# Mutating a nanobody against a Capsicum pentatricopeptide repeat-containing protein

Target sequence: MVDDGLRADQRMMVVVISACAKLGDLRLGQNLHEYVRSYKLNFDVFLGNALVDMYLKCGEPDVALS

Starting nanobody, numbered sequentially along the chain: EVQLVESGGGLVQPGGSLRLSCAASGFTYDDYVDAWFRQAPGKEREGVSGILSSLGVPYYADSVKGRFTISSDNAKNTVYLQMNSLRPEDTAVYYCARFTFDDDDSSGPSNLDYWGKGTLVTVSS

Folding the sequences together gives this model.
Amino acid sequence: MVDDGLRADQRMMVVVISACAKLGDLRLGQNLHEYVRSYKLNFDVFLGNALVDMYLKCGEPDVALS
Amino acid sequence: EVQLVESGGGLVQPGGSLRLSCAASGFTYDDYVDAWFRQAPGKEREGVSGILSSLGVPYYADSVKGRFTISSDNAKNTVYLQMNSLRPEDTAVYYCARFTFDDDDSSGPSNLDYWGKGTLVTVSS
């Protein structure tokens, strides 16, 4: 059980965002970014890094989306 | 219309430095990721560096850590890539991109990612 609910939410989102990066699904990644922003989750450097990494991965060739 | 315009590319010797700029216009969003990508001859485009506008925290691919620095000037809506200790394998067309999100899930990708035309960087002795 995680005592810090904000940290648990952030950690779960990092995992989900990292999975999105591996899929290369830009639309899903942007929906996750919007979710984080809309729910005003406490942004920290780990969550920010995960988002940027996800966008970099999704911005490499989008052949899988054609 | 949304535009990204890169500048600062050129020919440089190994060990040299260049500073790339990406000027953005037409954007109304306040939370986005600016990124640099590159595509070397015979290779697929790869991510180089990015920065999240809301935190200002930079991210770097392992291949460029310690040599490249991303920064932004929000007043000029411009992102920079300072490239130091350049190597021949850094030769590529460098593209800037901006990733945004939109609450309006309407009919397409008209506002999700934006790309510049690219600027060529050649590192050659």
């Amino acid at each position: 059980m995680v005592d810090d609910g904000l940290r648990a939410d952030q950690r779960m989102m990092v995992v989900v965002i990292s999975a999105c990066a591996k899929l290369g699904d830009l639309r899903l990644g942007q929906n996750l970014h919007e979710y984080v922003r809309s729910y005003k989750l406490n942004f920290d450097v780990f969550l920010g890094n995960a988002l940027v990494d996800m966008y970099l991965k999704c911005g490499e060739p989008d052949v899988a989306l054609s | 219309e949304v535009q990204l315009v890169e500048s600062g590319g050129g020919l440089v010797q190994p060990g040299g430095s260049l500073r790339l700029s990406c000027a953005a216009s037409g954007f109304t969003y306040d939370d986005y990721v600016d990124a640099w990508f590159r595509q070397a001859p015979g290779k697929e485009r790869e991510g180089v560096s990015g920065i999240l506008s809301s935190l200002g925290v930079p991210y770097y691919a392992d291949s460029v850590k310690g040599r490249f620095t991303i920064s932004s000037d929000n007043a000029k809506n411009t992102v920079y890539l300072q490239m130091n200790s350049l190597r021949p394998e850094d030769t590529a067309v460098y593209y800037c991109a901006r990733f945004t999100f939109d609450d309006d899930d309407s009919s397409g990708p008209s506002n999700l990612d934006y790309w510049g035309k690219g600027t060529l960087v050649t590192v050659s002795s």

All structures and effects on binding described here come from computation, not from experimental measurement.

## Variant 1: L112Q

L112Q was predicted to be affinity-neutral, so the starting design remained the baseline, the best design so far. In the binder's CDR3, Leu112 had packed against target Gln30 and hydrogen-bonded to it through the backbone. Glutamine lost the packing but kept the bond, suggesting that the main chain mattered more here than the side chain.

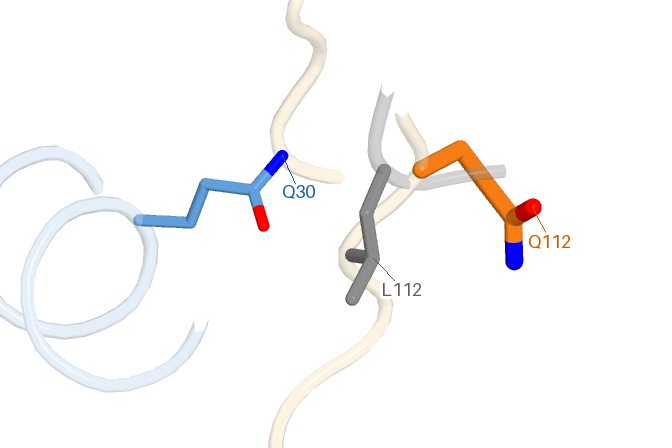
L112Q beside target Gln30, with the old side chain in gray, the new one in orange and target residues in blue. Throughout, dashed lines are the polar contacts of just the one model drawn; some don't hold up in repeat predictions, and the text doesn't count them.

## Variant 2: D31N/Y59N/F101L

Following D31N/Y59N/F101L, the binder was expected to bind about as strongly as before, and the baseline stayed. In CDR1, Asn31 still touched target Arg37 but lacked the charge for aspartate's salt bridge. In CDR2, Asn59 traded tyrosine's hydrogen bond to target Asp53 for bonds to the side chain and backbone of target Asn49, which also gained a bond from the backbone of binder Pro58. In CDR3, Leu101 preserved phenylalanine's packing on target His33, Glu34 and Arg37. Gains and losses may have cancelled.

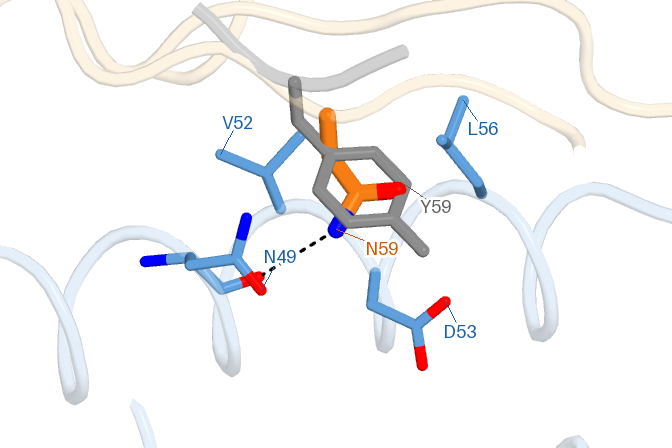
Y59N with target Asn49, Val52, Asp53 and Leu56.

## Variant 3: D30N/V33P/D103N

Judged against the baseline, the predicted hold of D30N/V33P/D103N was far looser, and the variant was dropped. No reliable binding pose emerged. Binder Asp30 and Asp103 had only grazed target Arg37 and Glu34, respectively, whereas Val33 in CDR1 had rested on target Val52 and Tyr55. Proline restricts the backbone and removes its amide hydrogen, making V33P a plausible cause, though it was never tested alone.

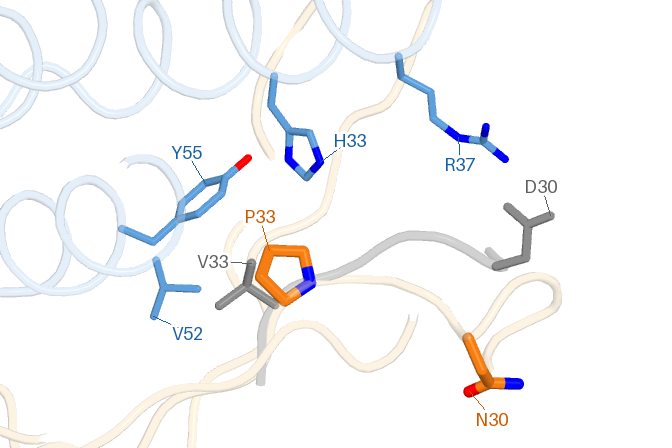
V33P and D30N, overlaid on the baseline pose, with target His33, Arg37, Val52 and Tyr55.

## Variant 4: D31E

The affinity of the D31E variant was estimated to be higher than the baseline's, and it became the new baseline. Binder Asp31 had formed a salt bridge with target Arg37. Glutamate, one methylene longer, gave up that bridge but still packed on Arg37, and it added packing and a hydrogen bond to target His33. Engaging both target residues apparently outweighed the lost ion pair.

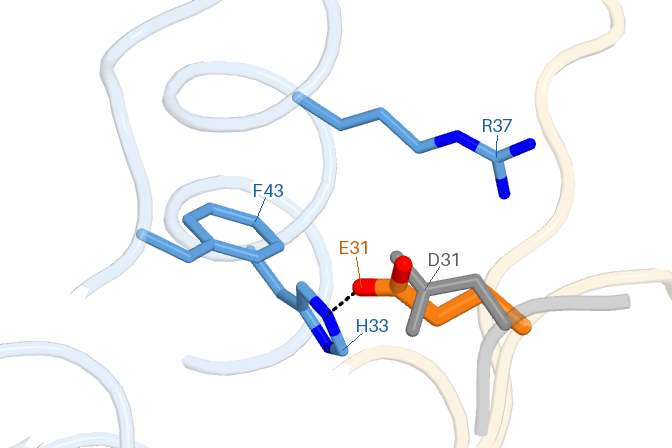
D31E with target His33, Arg37 and Phe43.

## Variant 5: I51T/S54D/Y59H

The main point about I51T/S54D/Y59H was that it weakened the modelled interaction, so it was not kept. The new CDR2 contacts looked attractive: Asp54 formed a salt bridge with target Arg37, and His59 retained tyrosine's contacts while adding a hydrogen bond to target Asn49. Thr51, like isoleucine, scarcely reached target Val52. Elsewhere, binder Phe101 lost its packing on target Gln30. These contacts did not readily explain the decline, and added polar bonds evidently did not guarantee a gain.

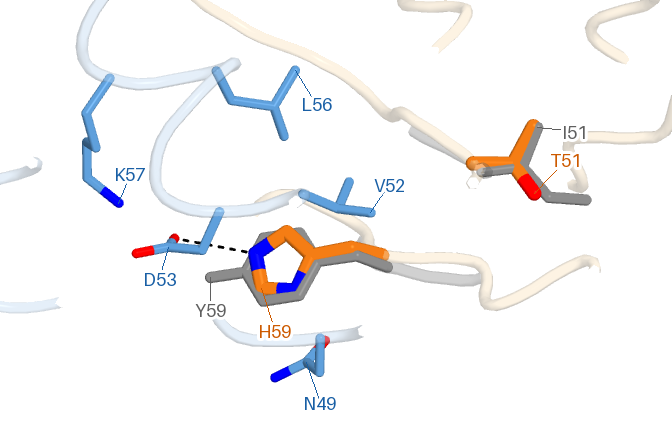
Y59H and I51T with target Asn49, Val52, Asp53, Leu56 and Lys57.

## Variant 6: I51P/L52V/F101Y

I51P/L52V/F101Y was predicted to be strongly affinity-reducing and was discarded. The complex could not be modelled with confidence. In the baseline, binder Leu52 had leaned on target Phe43, and binder Phe101 on target Gln30, His33, Glu34 and Arg37. Valine shortened the first side chain and tyrosine added a hydroxyl to the second, while proline at 51 may have distorted the strand leading into CDR2. Their effects could not be separated.

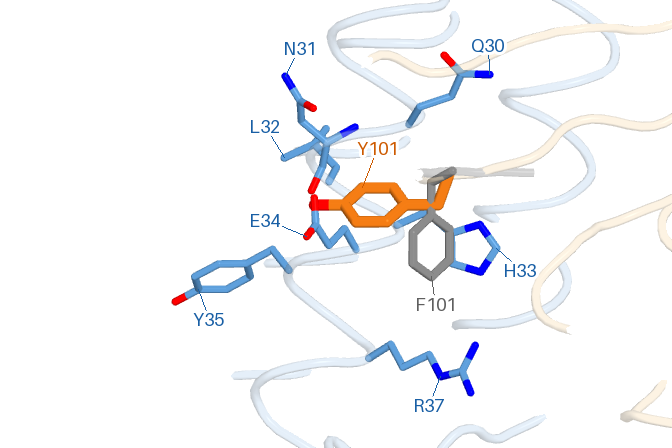
F101Y, overlaid on the baseline pose, with target residues Gln30 through Tyr35 and Arg37.

## Variant 7: F99S

After F99S, the binder was expected to bind far more weakly, and the baseline was retained. Phe99 in CDR3 had packed against target Leu26 and Tyr55, a surface well suited to an aromatic ring. With serine there, no dependable pose was found. A small polar side chain presumably left this hydrophobic patch uncovered, which pointed to Phe99 as an anchor.

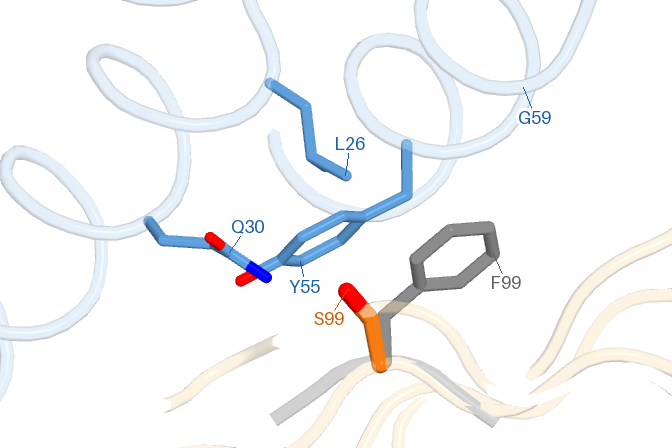
F99S, overlaid on the baseline pose, with target Leu26, Gln30, Tyr55 and Gly59.

## Variant 8: I51N

Compared with the baseline, I51N had a looser predicted hold on the target and was set aside. Both residues made only marginal contact with target Val52, so the interface offered no explanation. Position 51 usually faces into a nanobody's core, where isoleucine may have supported CDR2. That would fit the declines seen with threonine and proline, although those came with other mutations.

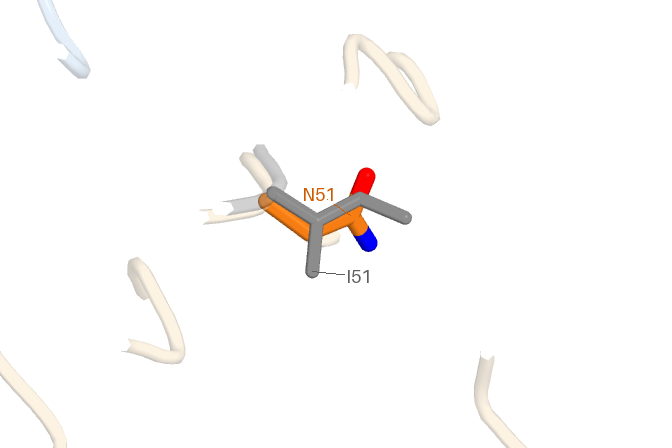
I51N, with no target residue near enough to be drawn.

## Variant 9: L52F/F101Y/L112W

The estimated affinity of L52F/F101Y/L112W fell below that of the baseline, which stayed in place. Binder Phe52 kept the contact with target Phe43 and reached target Leu51. Trp112 kept its backbone bond to target Gln30 and packed against it, as did binder Asp102. However, Tyr101 lacked phenylalanine's contact with Gln30, and binder Glu31 stopped packing on target His33. The larger side chains may have gained contacts at the expense of a better existing fit.

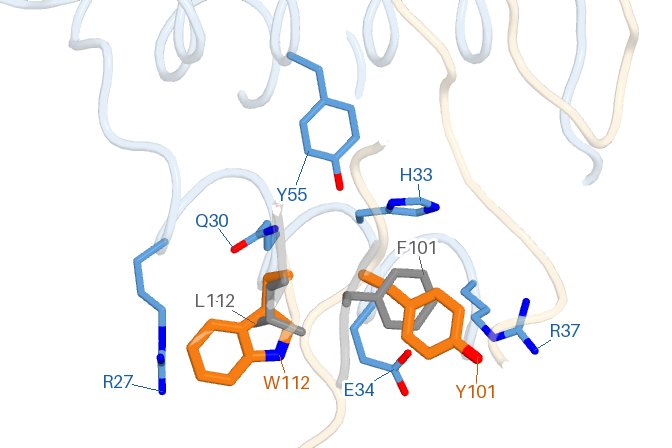
F101Y and L112W with target Arg27, Gln30, His33, Glu34, Arg37 and Tyr55.

## Variant 10: F101W

The lesson of F101W was that it weakened the predicted interaction, and it was not carried forward. Binder Phe101 had lain along a target helix, touching Gln30, His33, Glu34 and Arg37. Tryptophan touched only His33 and Arg37, and binder Glu31 again lost its packing on His33. The bulkier ring probably sat less well on this surface and disturbed its neighbor.

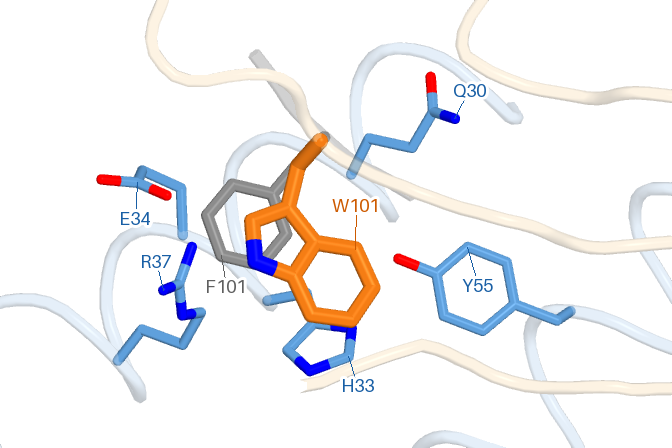
F101W with target Gln30, His33, Glu34, Arg37 and Tyr55.

## Variant 11: F101S

F101S was computed to be sharply affinity-reducing, leaving the baseline unchanged. No trustworthy pose was obtained. Serine was probably too small to replace the ring's packing along the target helix, whose polar residues also present nonpolar carbon surfaces. Together with the tryptophan result and the apparent tolerance of leucine in variant 2, this suggested that binder position 101 needed a hydrophobic side chain of moderate bulk.

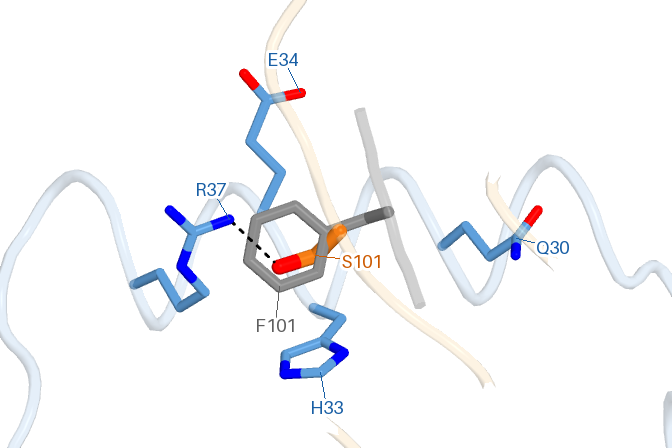
F101S with target Gln30, His33, Glu34 and Arg37.

## Variant 12: E31D/L55G/T100V

With E31D/L55G/T100V, the binder was predicted to bind much more weakly, and the mutations were dropped. Binder Asp31 restored the salt bridge to target Arg37 but lost target His33. Gly55 in CDR2 gave up leucine's packing on target Phe43, while Val100 in CDR3 kept the backbone bond to target Gln30.

Other contacts shifted too. Binder Val33 and Val57 left target Val52 and Gly48, respectively, and binder Leu52 picked up both, while binder Leu112 reached target Arg27. Glycine's flexibility and missing side chain may have unsettled CDR2, but its share of the loss was not isolated.

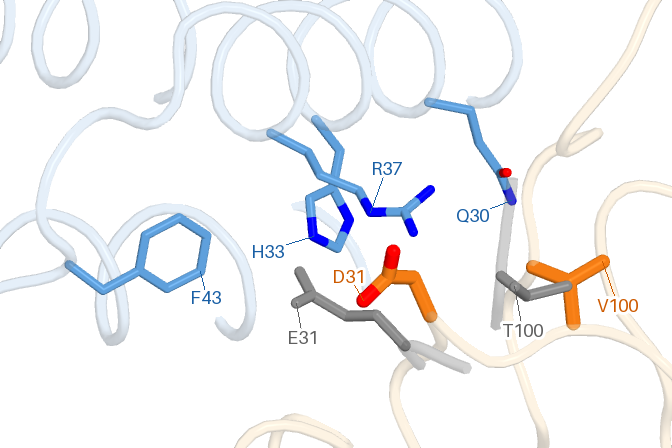
E31D and T100V with target Gln30, His33, Arg37 and Phe43.

## Variant 13: E31N

Relative to the baseline, the modelled grip of E31N was looser, so glutamate stayed. Binder Glu31 had hydrogen-bonded to target His33 and packed on both His33 and Arg37. Shorter and uncharged, asparagine merely brushed Arg37. An acid seemed better suited to this basic patch, although Asn31 had brought no net penalty alongside the other mutations of variant 2.

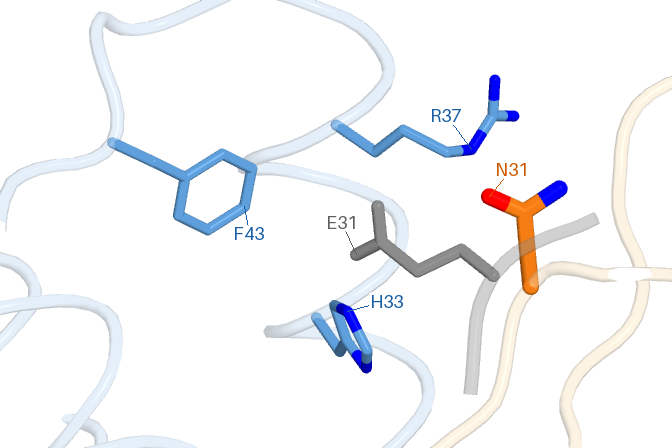
E31N with target His33, Arg37 and Phe43.

## Variant 14: E31D/Y59N/S106E

The affinity of E31D/Y59N/S106E was estimated to exceed the baseline's, and all three mutations were carried forward. This time binder Asp31 formed the salt bridge with target Arg37 while also keeping the hydrogen bond and packing with target His33.

As in variant 2, binder Asn59 exchanged the bond to target Asp53 for bonds to the side chain and backbone of target Asn49, and the backbone of binder Pro58 bonded to Asn49 too. Packing on target Val52, Asp53 and Leu56 survived. A compact amide, able to donate and accept hydrogen bonds, plausibly suited this site. Neither serine nor glutamate at 106 in CDR3 made a lasting target contact, and no single mutation could be credited with the gain.

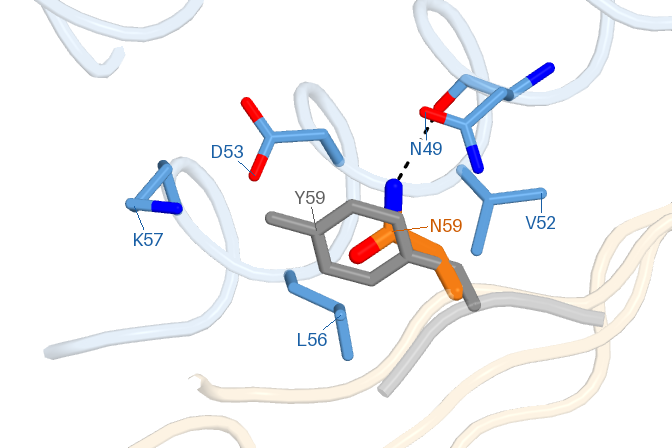
Y59N with target Asn49, Val52, Asp53, Leu56 and Lys57.

## Variant 15: L55R/P58L/L112F

What mattered about L55R/P58L/L112F was that it weakened the computed interaction, so the new baseline stood. Binder Arg55 kept target Phe43 and bonded to the backbone of target Lys40, but lost leucine's contact with target Asp44. Binder Phe112 extended its packing to target Leu26 and Arg27. Leu58, however, lacked proline's backbone bond to target Asn49, and binder Asp31 and Val33 lost packing on target His33 and Val52, respectively. Proline's rigidity may have helped position that backbone bond.

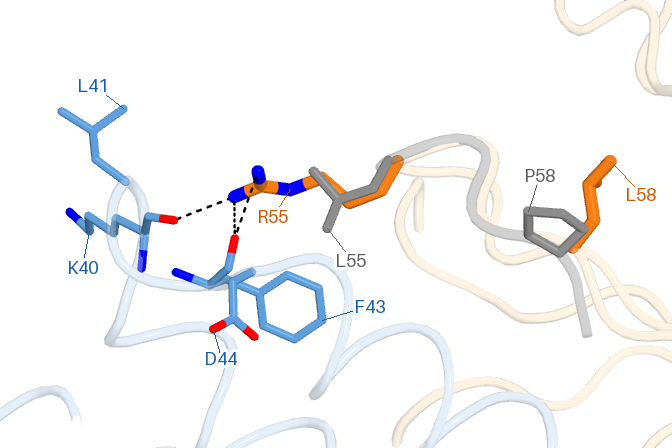
L55R and P58L with target Lys40, Leu41, Phe43 and Asp44.

## Variant 16: V33I/I51F/L52F

V33I/I51F/L52F was predicted to be strongly affinity-reducing and was not adopted. Binder Ile33 added target Leu51 to valine's contacts, Phe51 remained at the fringe of target Val52, and Phe52 still rested on target Phe43. New contacts appeared from binder Arg45, Gly47 and Asn111, but binder Asp31 lost both its bond and its packing with target His33, and binder Glu44 left target Pro61. Three enlarged side chains close together may have shifted the binder's seating.

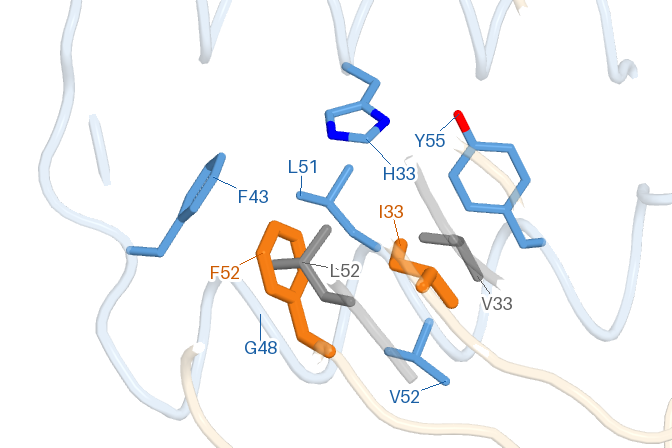
L52F and V33I with target His33, Phe43, Gly48, Leu51, Val52 and Tyr55.

## The final design

Variant 14 was the best overall, with predicted binding far stronger than at the start and an interface modelled with moderate confidence. Because position 31 had returned to aspartate, its net mutations were Y59N/S106E.

Final sequence: EVQLVESGGGLVQPGGSLRLSCAASGFTYDDYVDAWFRQAPGKEREGVSGILSSLGVPNYADSVKGRFTISSDNAKNTVYLQMNSLRPEDTAVYYCARFTFDDDDESGPSNLDYWGKGTLVTVSS

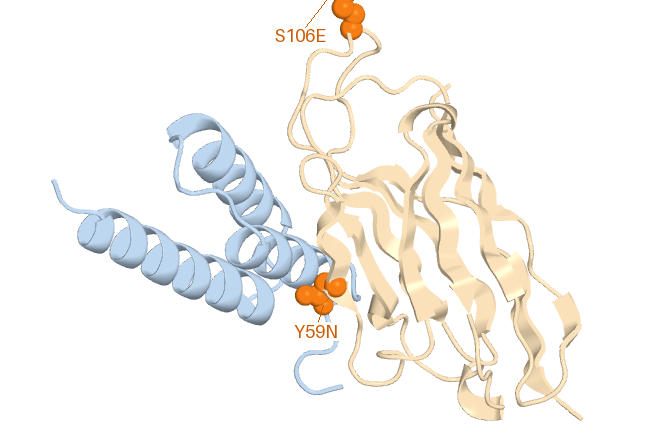
The final complex, with the target in pale blue, the binder in pale orange and the side chains that differ from the start as orange spheres.

## What this target wants from a binder

The predictions favored two hydrophobic anchors in the binder's CDR3: Phe99 on target Leu26 and Tyr55, and Phe101 along the target helix from Gln30 to Arg37. At binder position 31, they favored an acid able to engage both target His33 and Arg37, with the choice of glutamate or aspartate apparently depending on the other residues. The best design also used binder Pro58 and Asn59 to hydrogen-bond with target Asn49, while positions 100 and 112 bonded to target Gln30 through their backbones.

Nonpolar side chains supported these contacts, with binder Val33 on target Val52 and Tyr55, and binder Leu52 and Leu55 on target Phe43. The binder's framework residues Phe37, Glu44, Arg45, Gly47 and Trp115 covered the target stretch from Leu56 to Pro61, but were never varied.

The predictions argued against serine at either anchor, tryptophan at 101 and replacing Ile51, despite its minimal target contact. Less certainly, because the mutations came in groups, they also disfavored proline at 33, glycine at 55, loss of Pro58 and extra bulk around positions 33 and 52.